# Mutating an antibody Fv against bacterial Immunity protein 53

Target, Immunity protein 53 (possibly a single domain of it): MEIIKWIENWYVSQCDGDWEHSYGIIIETIDNPGWSITIDLLETSIEKLFIEYSLTELSENNWYGYSVNQGQFKAVGDPTKLFFLLNLFKKIVETNSI

Starting antibody Fv: VH: QVQLQESGPGLVKPSETLSLTCTVSGGPLLIKGNSLGWIRQPPGKGLEWIGSIYERGITNYNPSLKSRVTISVDTSKNQFSLKMNSMTAADTAVYYCARTGSLPIPGTDRKLVGAFAYWGQGTLVTVSS VL: QSALTQPPSVSGAPGQRVAISCTGSSANIGAGKKVHWYQQLPRTAPKLLIYGNEYRASGVPDRFSGSQSGTSASLVITGLQPEDEADYFCQSSDKSLKARVFGTGTKVTVL

Heavy- and light-chain residues carry the prefixes H: and L:, while target residues have none. Numbering runs sequentially along each chain and follows no antibody scheme.

The site spans several acidic loops. The light chain faces D16, D18, E43 and E47, CDR-H2 lies against G17, D18 and H21, and CDR-H3 reaches D40, L42 and Q70 through Q72.

All structures and all verdicts on binding are computed, not measured. Each variant is made from the current lead, initially the starting design, and compared with it.

## 1. H:D109G

This CDR-H3 mutation is expected to hurt. The aspartate only grazes Q70, and glycine makes no lasting contact. H:N60 loses G17, and H:R110 stops packing against Q72, although L:K33 gains a hydrogen bond to the Q14 backbone. Glycine may loosen the loop.

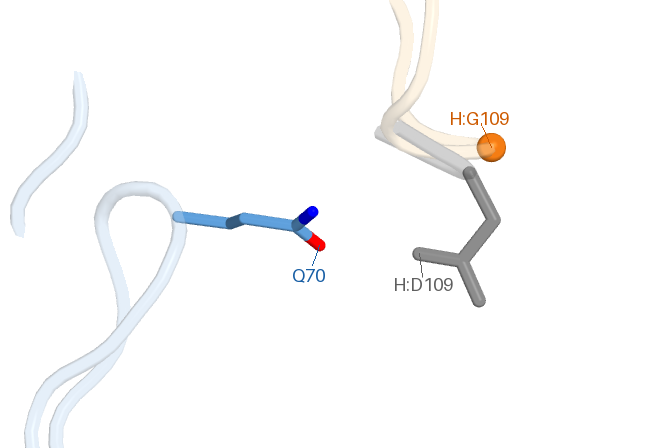
H:D109G near Q70, with the old side chain in gray, the new in orange and target residues in blue. The close-ups each come from a single predicted structure, whose polar contacts are dashed; the text goes by what most predictions agree on, which may be fewer bonds.

## 2. H:R110Q

Predicted binding is about unchanged with H:R110Q in CDR-H3. Arginine forms a salt bridge with D40, packs against L42 and Q72, and hydrogen-bonds to the Q70 and G71 backbones. Glutamine retains only L42 and Q70. New hydrogen bonds, from the H:K111 backbone to Y23 and from L:K33 to Q14, may compensate.

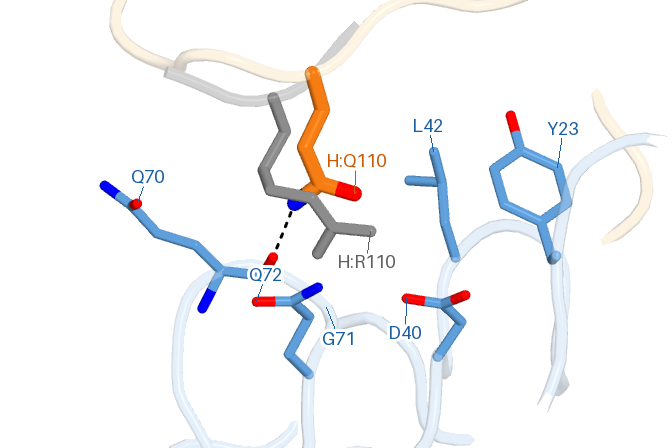
H:R110Q with D40, L42 and Q70 through Q72.

## 3. H:G33T

Threonine at this CDR-H1 position makes little predicted difference. Glycine's backbone hydrogen bond to S22 disappears, suggesting that it contributes little. The bond from L:K33 to Q14 appears again.

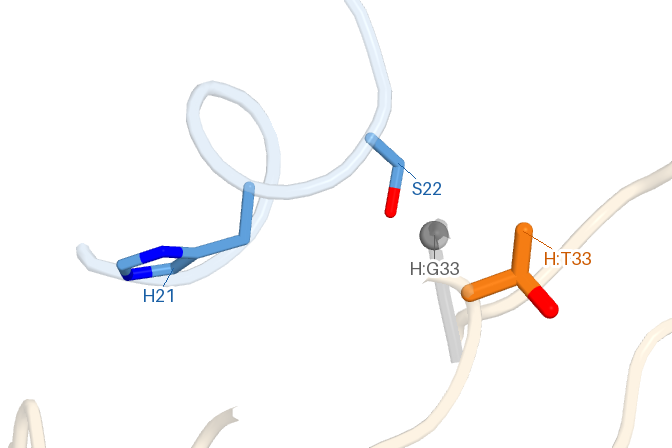
H:G33T beside H21 and S22.

## 4. H:G33S and H:R110H

With both mutations, predicted binding is weaker. No reliable pose emerges, so the fate of the original contacts with S22 and around D40 is unknown. Histidine is shorter than arginine and mostly uncharged, but either mutation could be responsible.

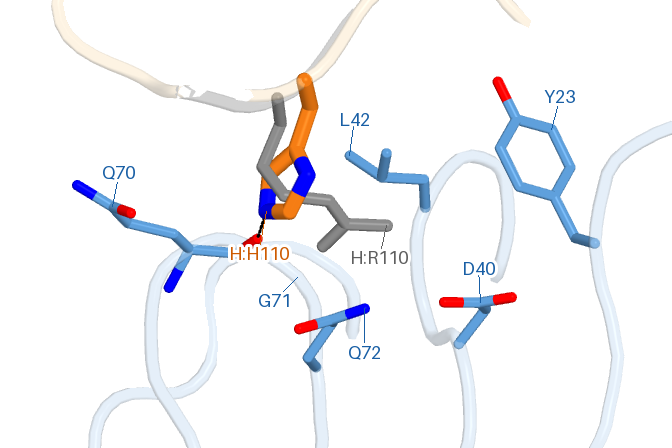
H:R110H with D40, L42 and Q70 through Q72.

## 5. H:Y54D

H:Y54D, in CDR-H2, reduces predicted binding and leaves the pose uncertain. Tyrosine packs against H21 and hydrogen-bonds to D18 and the G17 backbone. Aspartate lacks the ring and the reach, and D18 would probably repel it.

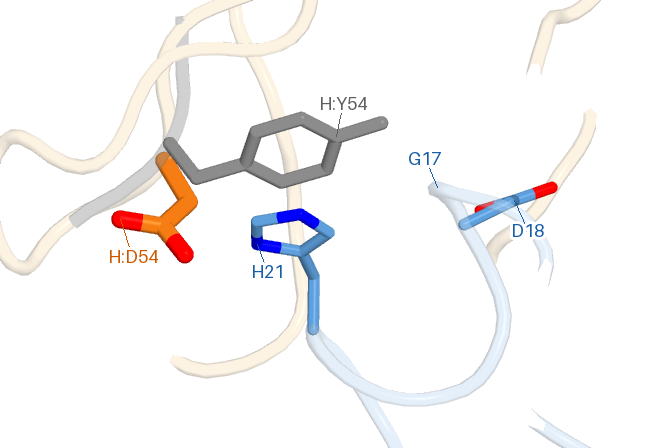
H:Y54D with G17, D18 and H21.

## 6. L:K33H and L:R100N

This pair, in CDR-L1 and CDR-L3, is predicted to bind far more weakly, and its placement is unreliable. L:K33 originally forms a salt bridge with D16, and L:R100 with D18. Removing both positive charges from this acidic loop is a plausible cause, though their shares cannot be separated.

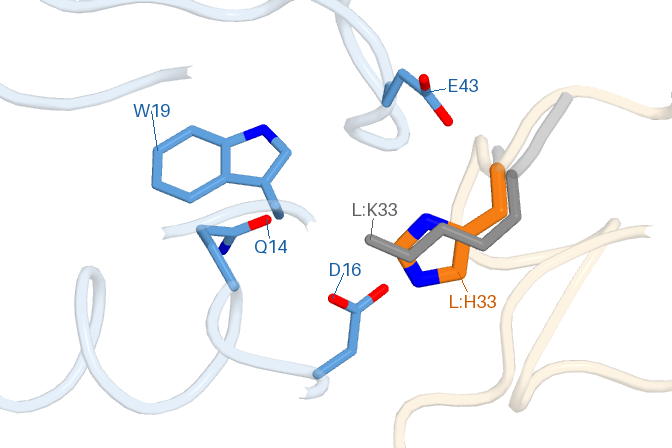
L:K33H with Q14, D16, W19 and E43.

## 7. H:G33N

Asparagine leaves predicted binding roughly where it was. It preserves glycine's backbone hydrogen bond to S22, and L:K33 again reaches Q14. Since threonine fares similarly without it, the S22 bond looks optional.

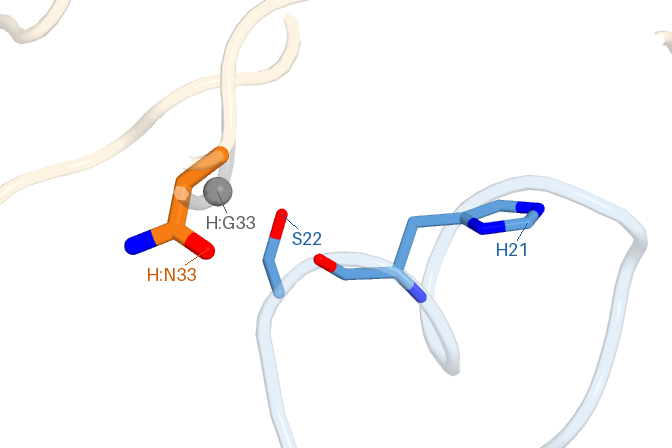
H:G33N beside H21 and S22.

## 8. H:I105K

Predicted binding is reduced by H:I105K in CDR-H3. Both residues pack against L42, but a charged lysine is probably a poorer partner for leucine, and it finds no salt bridge with nearby E47. H:R110 also loses Q72, while L:K33 gains Q14.

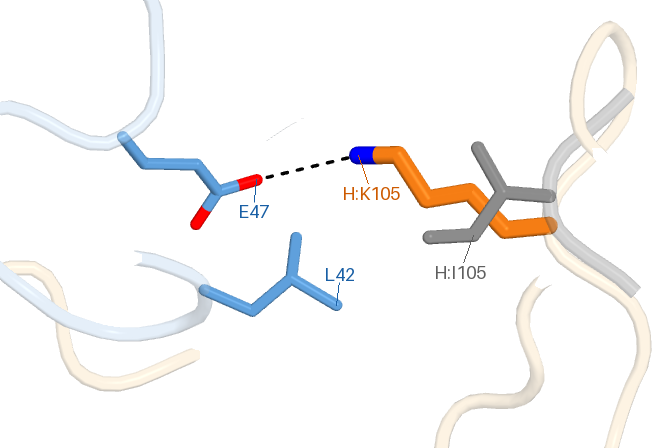
H:I105K near L42 and E47.

## 9. H:A115P and L:S93N

Together these mutations improve predicted binding, and the variant becomes the current lead. In CDR-L3, serine hydrogen-bonds to D18 alone. The longer asparagine, whose amide suits acidic partners, bonds to both D16 and D18 and packs against D16. L:K33 also reaches Q14.

Neither residue at H:115 holds a target contact, but proline could stiffen CDR-H3, so the credit stays with the pair.

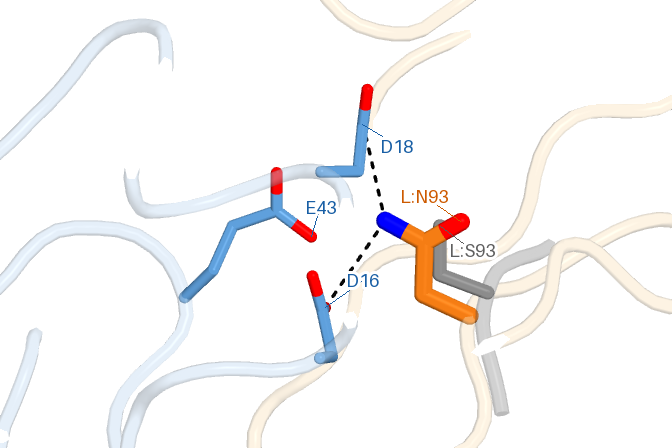
L:S93N with D16, D18 and E43.

## 10. H:V113P

H:V113P is predicted to bind more tightly and is carried forward. Valine packs against Y23, whereas proline rests on S22, and the L:K34 backbone loses its hydrogen bond to E43. These contacts do not explain the gain. Proline may help by holding CDR-H3 in a suitable shape.

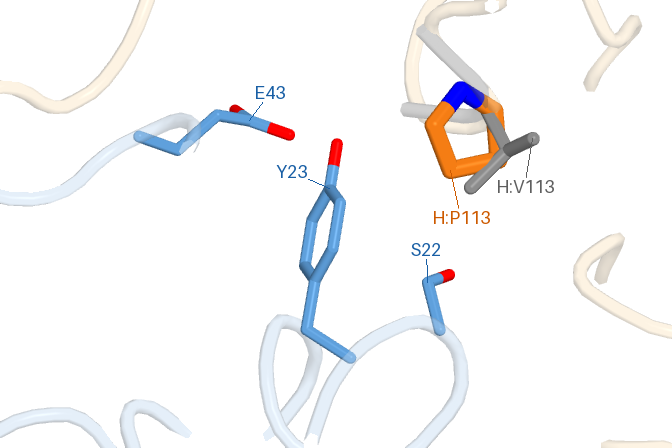
H:V113P with S22, Y23 and E43.

## 11. H:L112Y

Predicted binding is stronger with tyrosine at this CDR-H3 position, making this the current lead. Leucine packs against E43. Tyrosine keeps that contact, extends the packing to E47 and hydrogen-bonds to it. A ring tipped with a hydroxyl seems well suited to glutamates, with their nonpolar stems and charged ends. In CDR-L2, L:E54 also gains a salt bridge with K48.

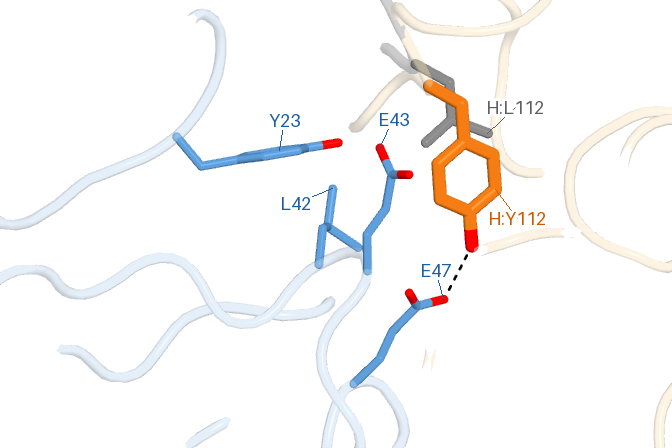
H:L112Y with Y23, L42, E43 and E47.

## 12. H:G33T and L:N93G

This combination is expected to hurt. H:33 only brushes S22 with either residue, but glycine at L:93 gives up asparagine's bonds to D16 and D18. Nearby, L:K33 loses Q14 and its packing on D16, and L:A99 loses a backbone bond to D16. H:G33T was neutral in the starting design, so L:N93G is the likelier cause.

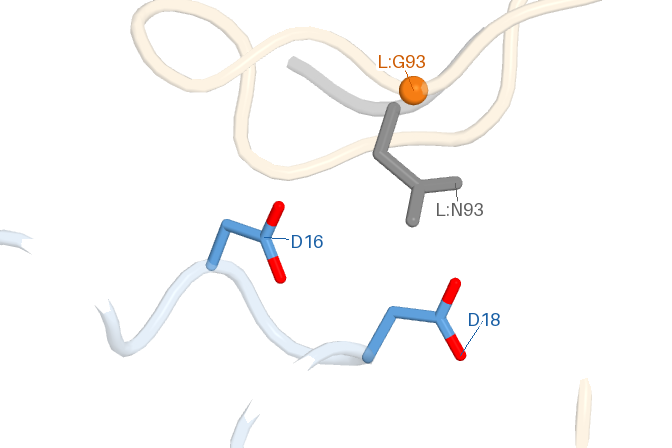
L:N93G beside D16 and D18.

## 13. H:I105F and H:P113D

These CDR-H3 mutations weaken predicted binding. Phenylalanine keeps isoleucine's contact with L42 and adds E47 and Q70. Aspartate trades proline's packing, by now on both S22 and Y23, for a backbone hydrogen bond to E43.

Other CDR-H3 contacts form, but L:A31 loses its backbone bond to S45, L:K95 loses S13, and H:N60 stops packing against G17. A bulky ring or an acid near E43 might shift the fit; neither is tested alone.

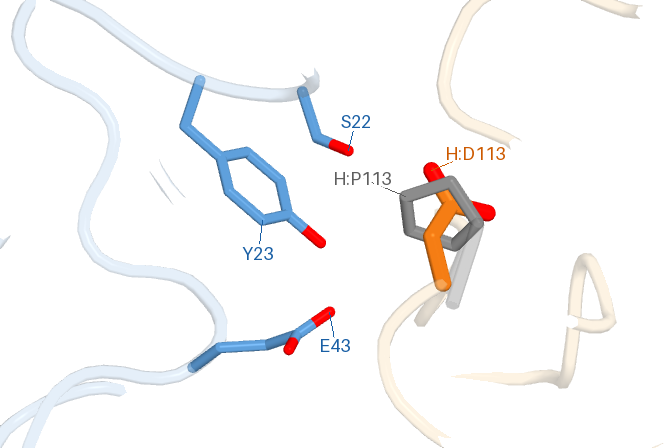
H:P113D with S22, Y23 and E43.

## 14. H:T108G and H:R110P

Predicted binding is greatly reduced by this CDR-H3 pair. Glycine gives up most of threonine's packing against Q70. Proline touches L42 and Q70 but cannot reproduce arginine's salt bridge to D40 or its bonds to the Q70 and G71 backbones. H:I105 loses L42, and L:A31 loses S45. New hydrogen bonds to Q70, E43 and T44 apparently fail to compensate.

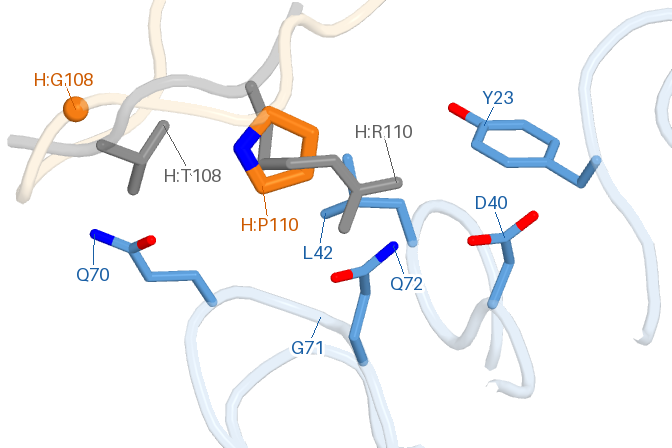
H:T108G and H:R110P with D40, L42 and Q70 through Q72.

## 15. H:G107L and L:A31Y

This variant is predicted to bind much more weakly. In CDR-H3, H:107 skims Q70 before and after, and in CDR-L1, L:31 keeps its backbone bond to S45. The losses lie elsewhere: H:Y112 lets go of E47, and L:K33 of Q14. Added bulk may displace the loops, but which mutation does so is unresolved.

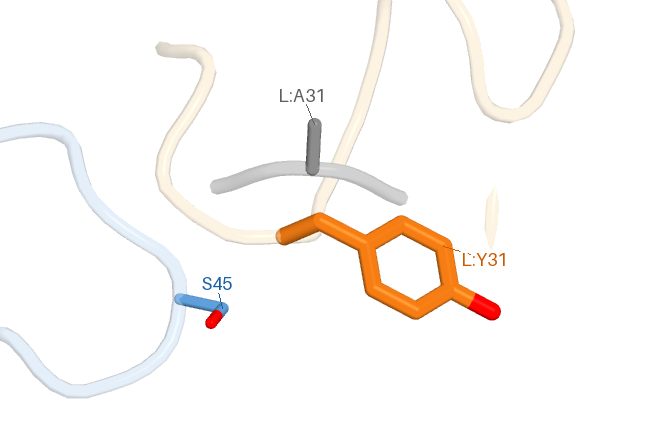
L:A31Y beside S45.

## 16. H:R110P

On its own, H:R110P sharply reduces predicted binding, so it could account for the outcome of variant 14. Proline again packs against L42 and Q70 without arginine's polar bonds, and L:A31 loses S45. Glutamine was tolerated in the starting design without the D40 salt bridge, so charge is unlikely to be the whole story. Proline probably distorts the loop, and it cannot donate a hydrogen bond.

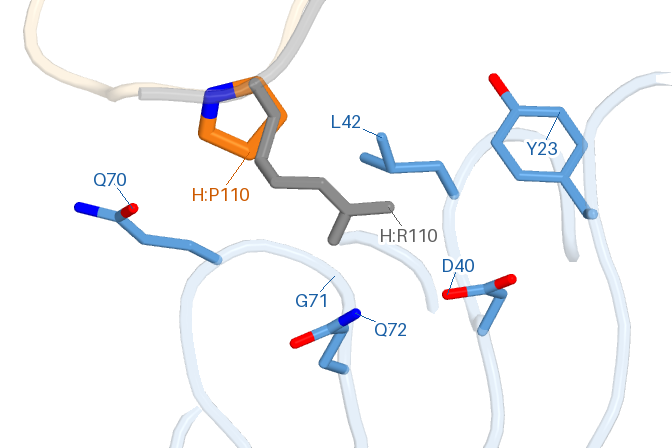
H:R110P with D40, L42 and Q70 through Q72.

## 17. L:D94I

Predicted binding is much weaker with L:D94I in CDR-L3. Both residues have only marginal contact with D16. However, the backbone bonds from L:A99 to D16 and from L:A31 to S45 vanish, while L:K98 gains packing against G17. Aspartate may support the loop's shape in a way isoleucine cannot.

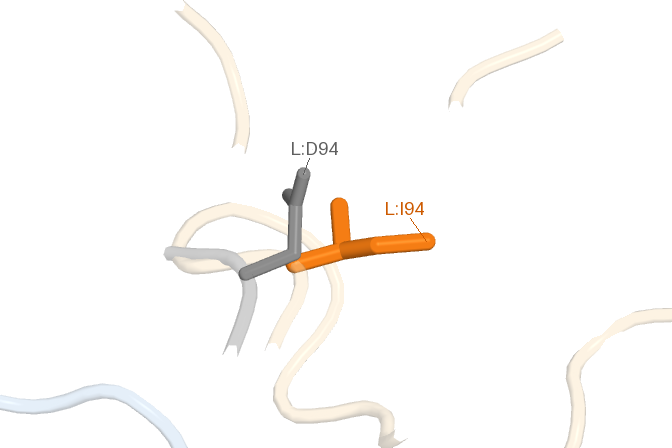
L:D94I, with no target residue near enough to be drawn.

## What this target wants from a binder

The best design is variant 11, carrying H:L112Y, H:V113P, H:A115P and L:S93N. Its predicted binding is far stronger than the starting design's, and its interface is modelled with confidence.

Final design: VH: QVQLQESGPGLVKPSETLSLTCTVSGGPLLIKGNSLGWIRQPPGKGLEWIGSIYERGITNYNPSLKSRVTISVDTSKNQFSLKMNSMTAADTAVYYCARTGSLPIPGTDRKYPGPFAYWGQGTLVTVSS VL: QSALTQPPSVSGAPGQRVAISCTGSSANIGAGKKVHWYQQLPRTAPKLLIYGNEYRASGVPDRFSGSQSGTSASLVITGLQPEDEADYFCQSNDKSLKARVFGTGTKVTVL

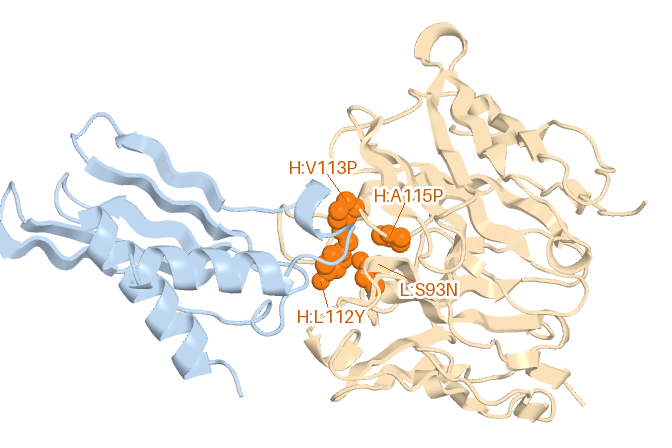
The final complex, with the target in pale blue, the binder in pale orange and the mutated side chains as orange spheres.

Around D16 and D18, the predictions favor positive charges and hydrogen-bond donors: L:K33, L:R100, L:N93 and H:Y54, whose ring also covers H21. At E43 and E47 they favor tyrosine at H:112, alongside the unmutated L:K34.

Near L42, they favor nonpolar isoleucine over lysine at H:105, and a long polar side chain, arginine or glutamine, at H:110. Proline suits H:113 and accompanies a gain at H:115, while H:33 accepts glycine, threonine or asparagine.

The predictions argue against an acid at H:54, proline at H:110, removing the charges at L:33 and L:100 together, and enlarging H:107 and L:31 together. They also favor keeping H:D109 and L:D94, which hardly contact the target but may shape the loops that do.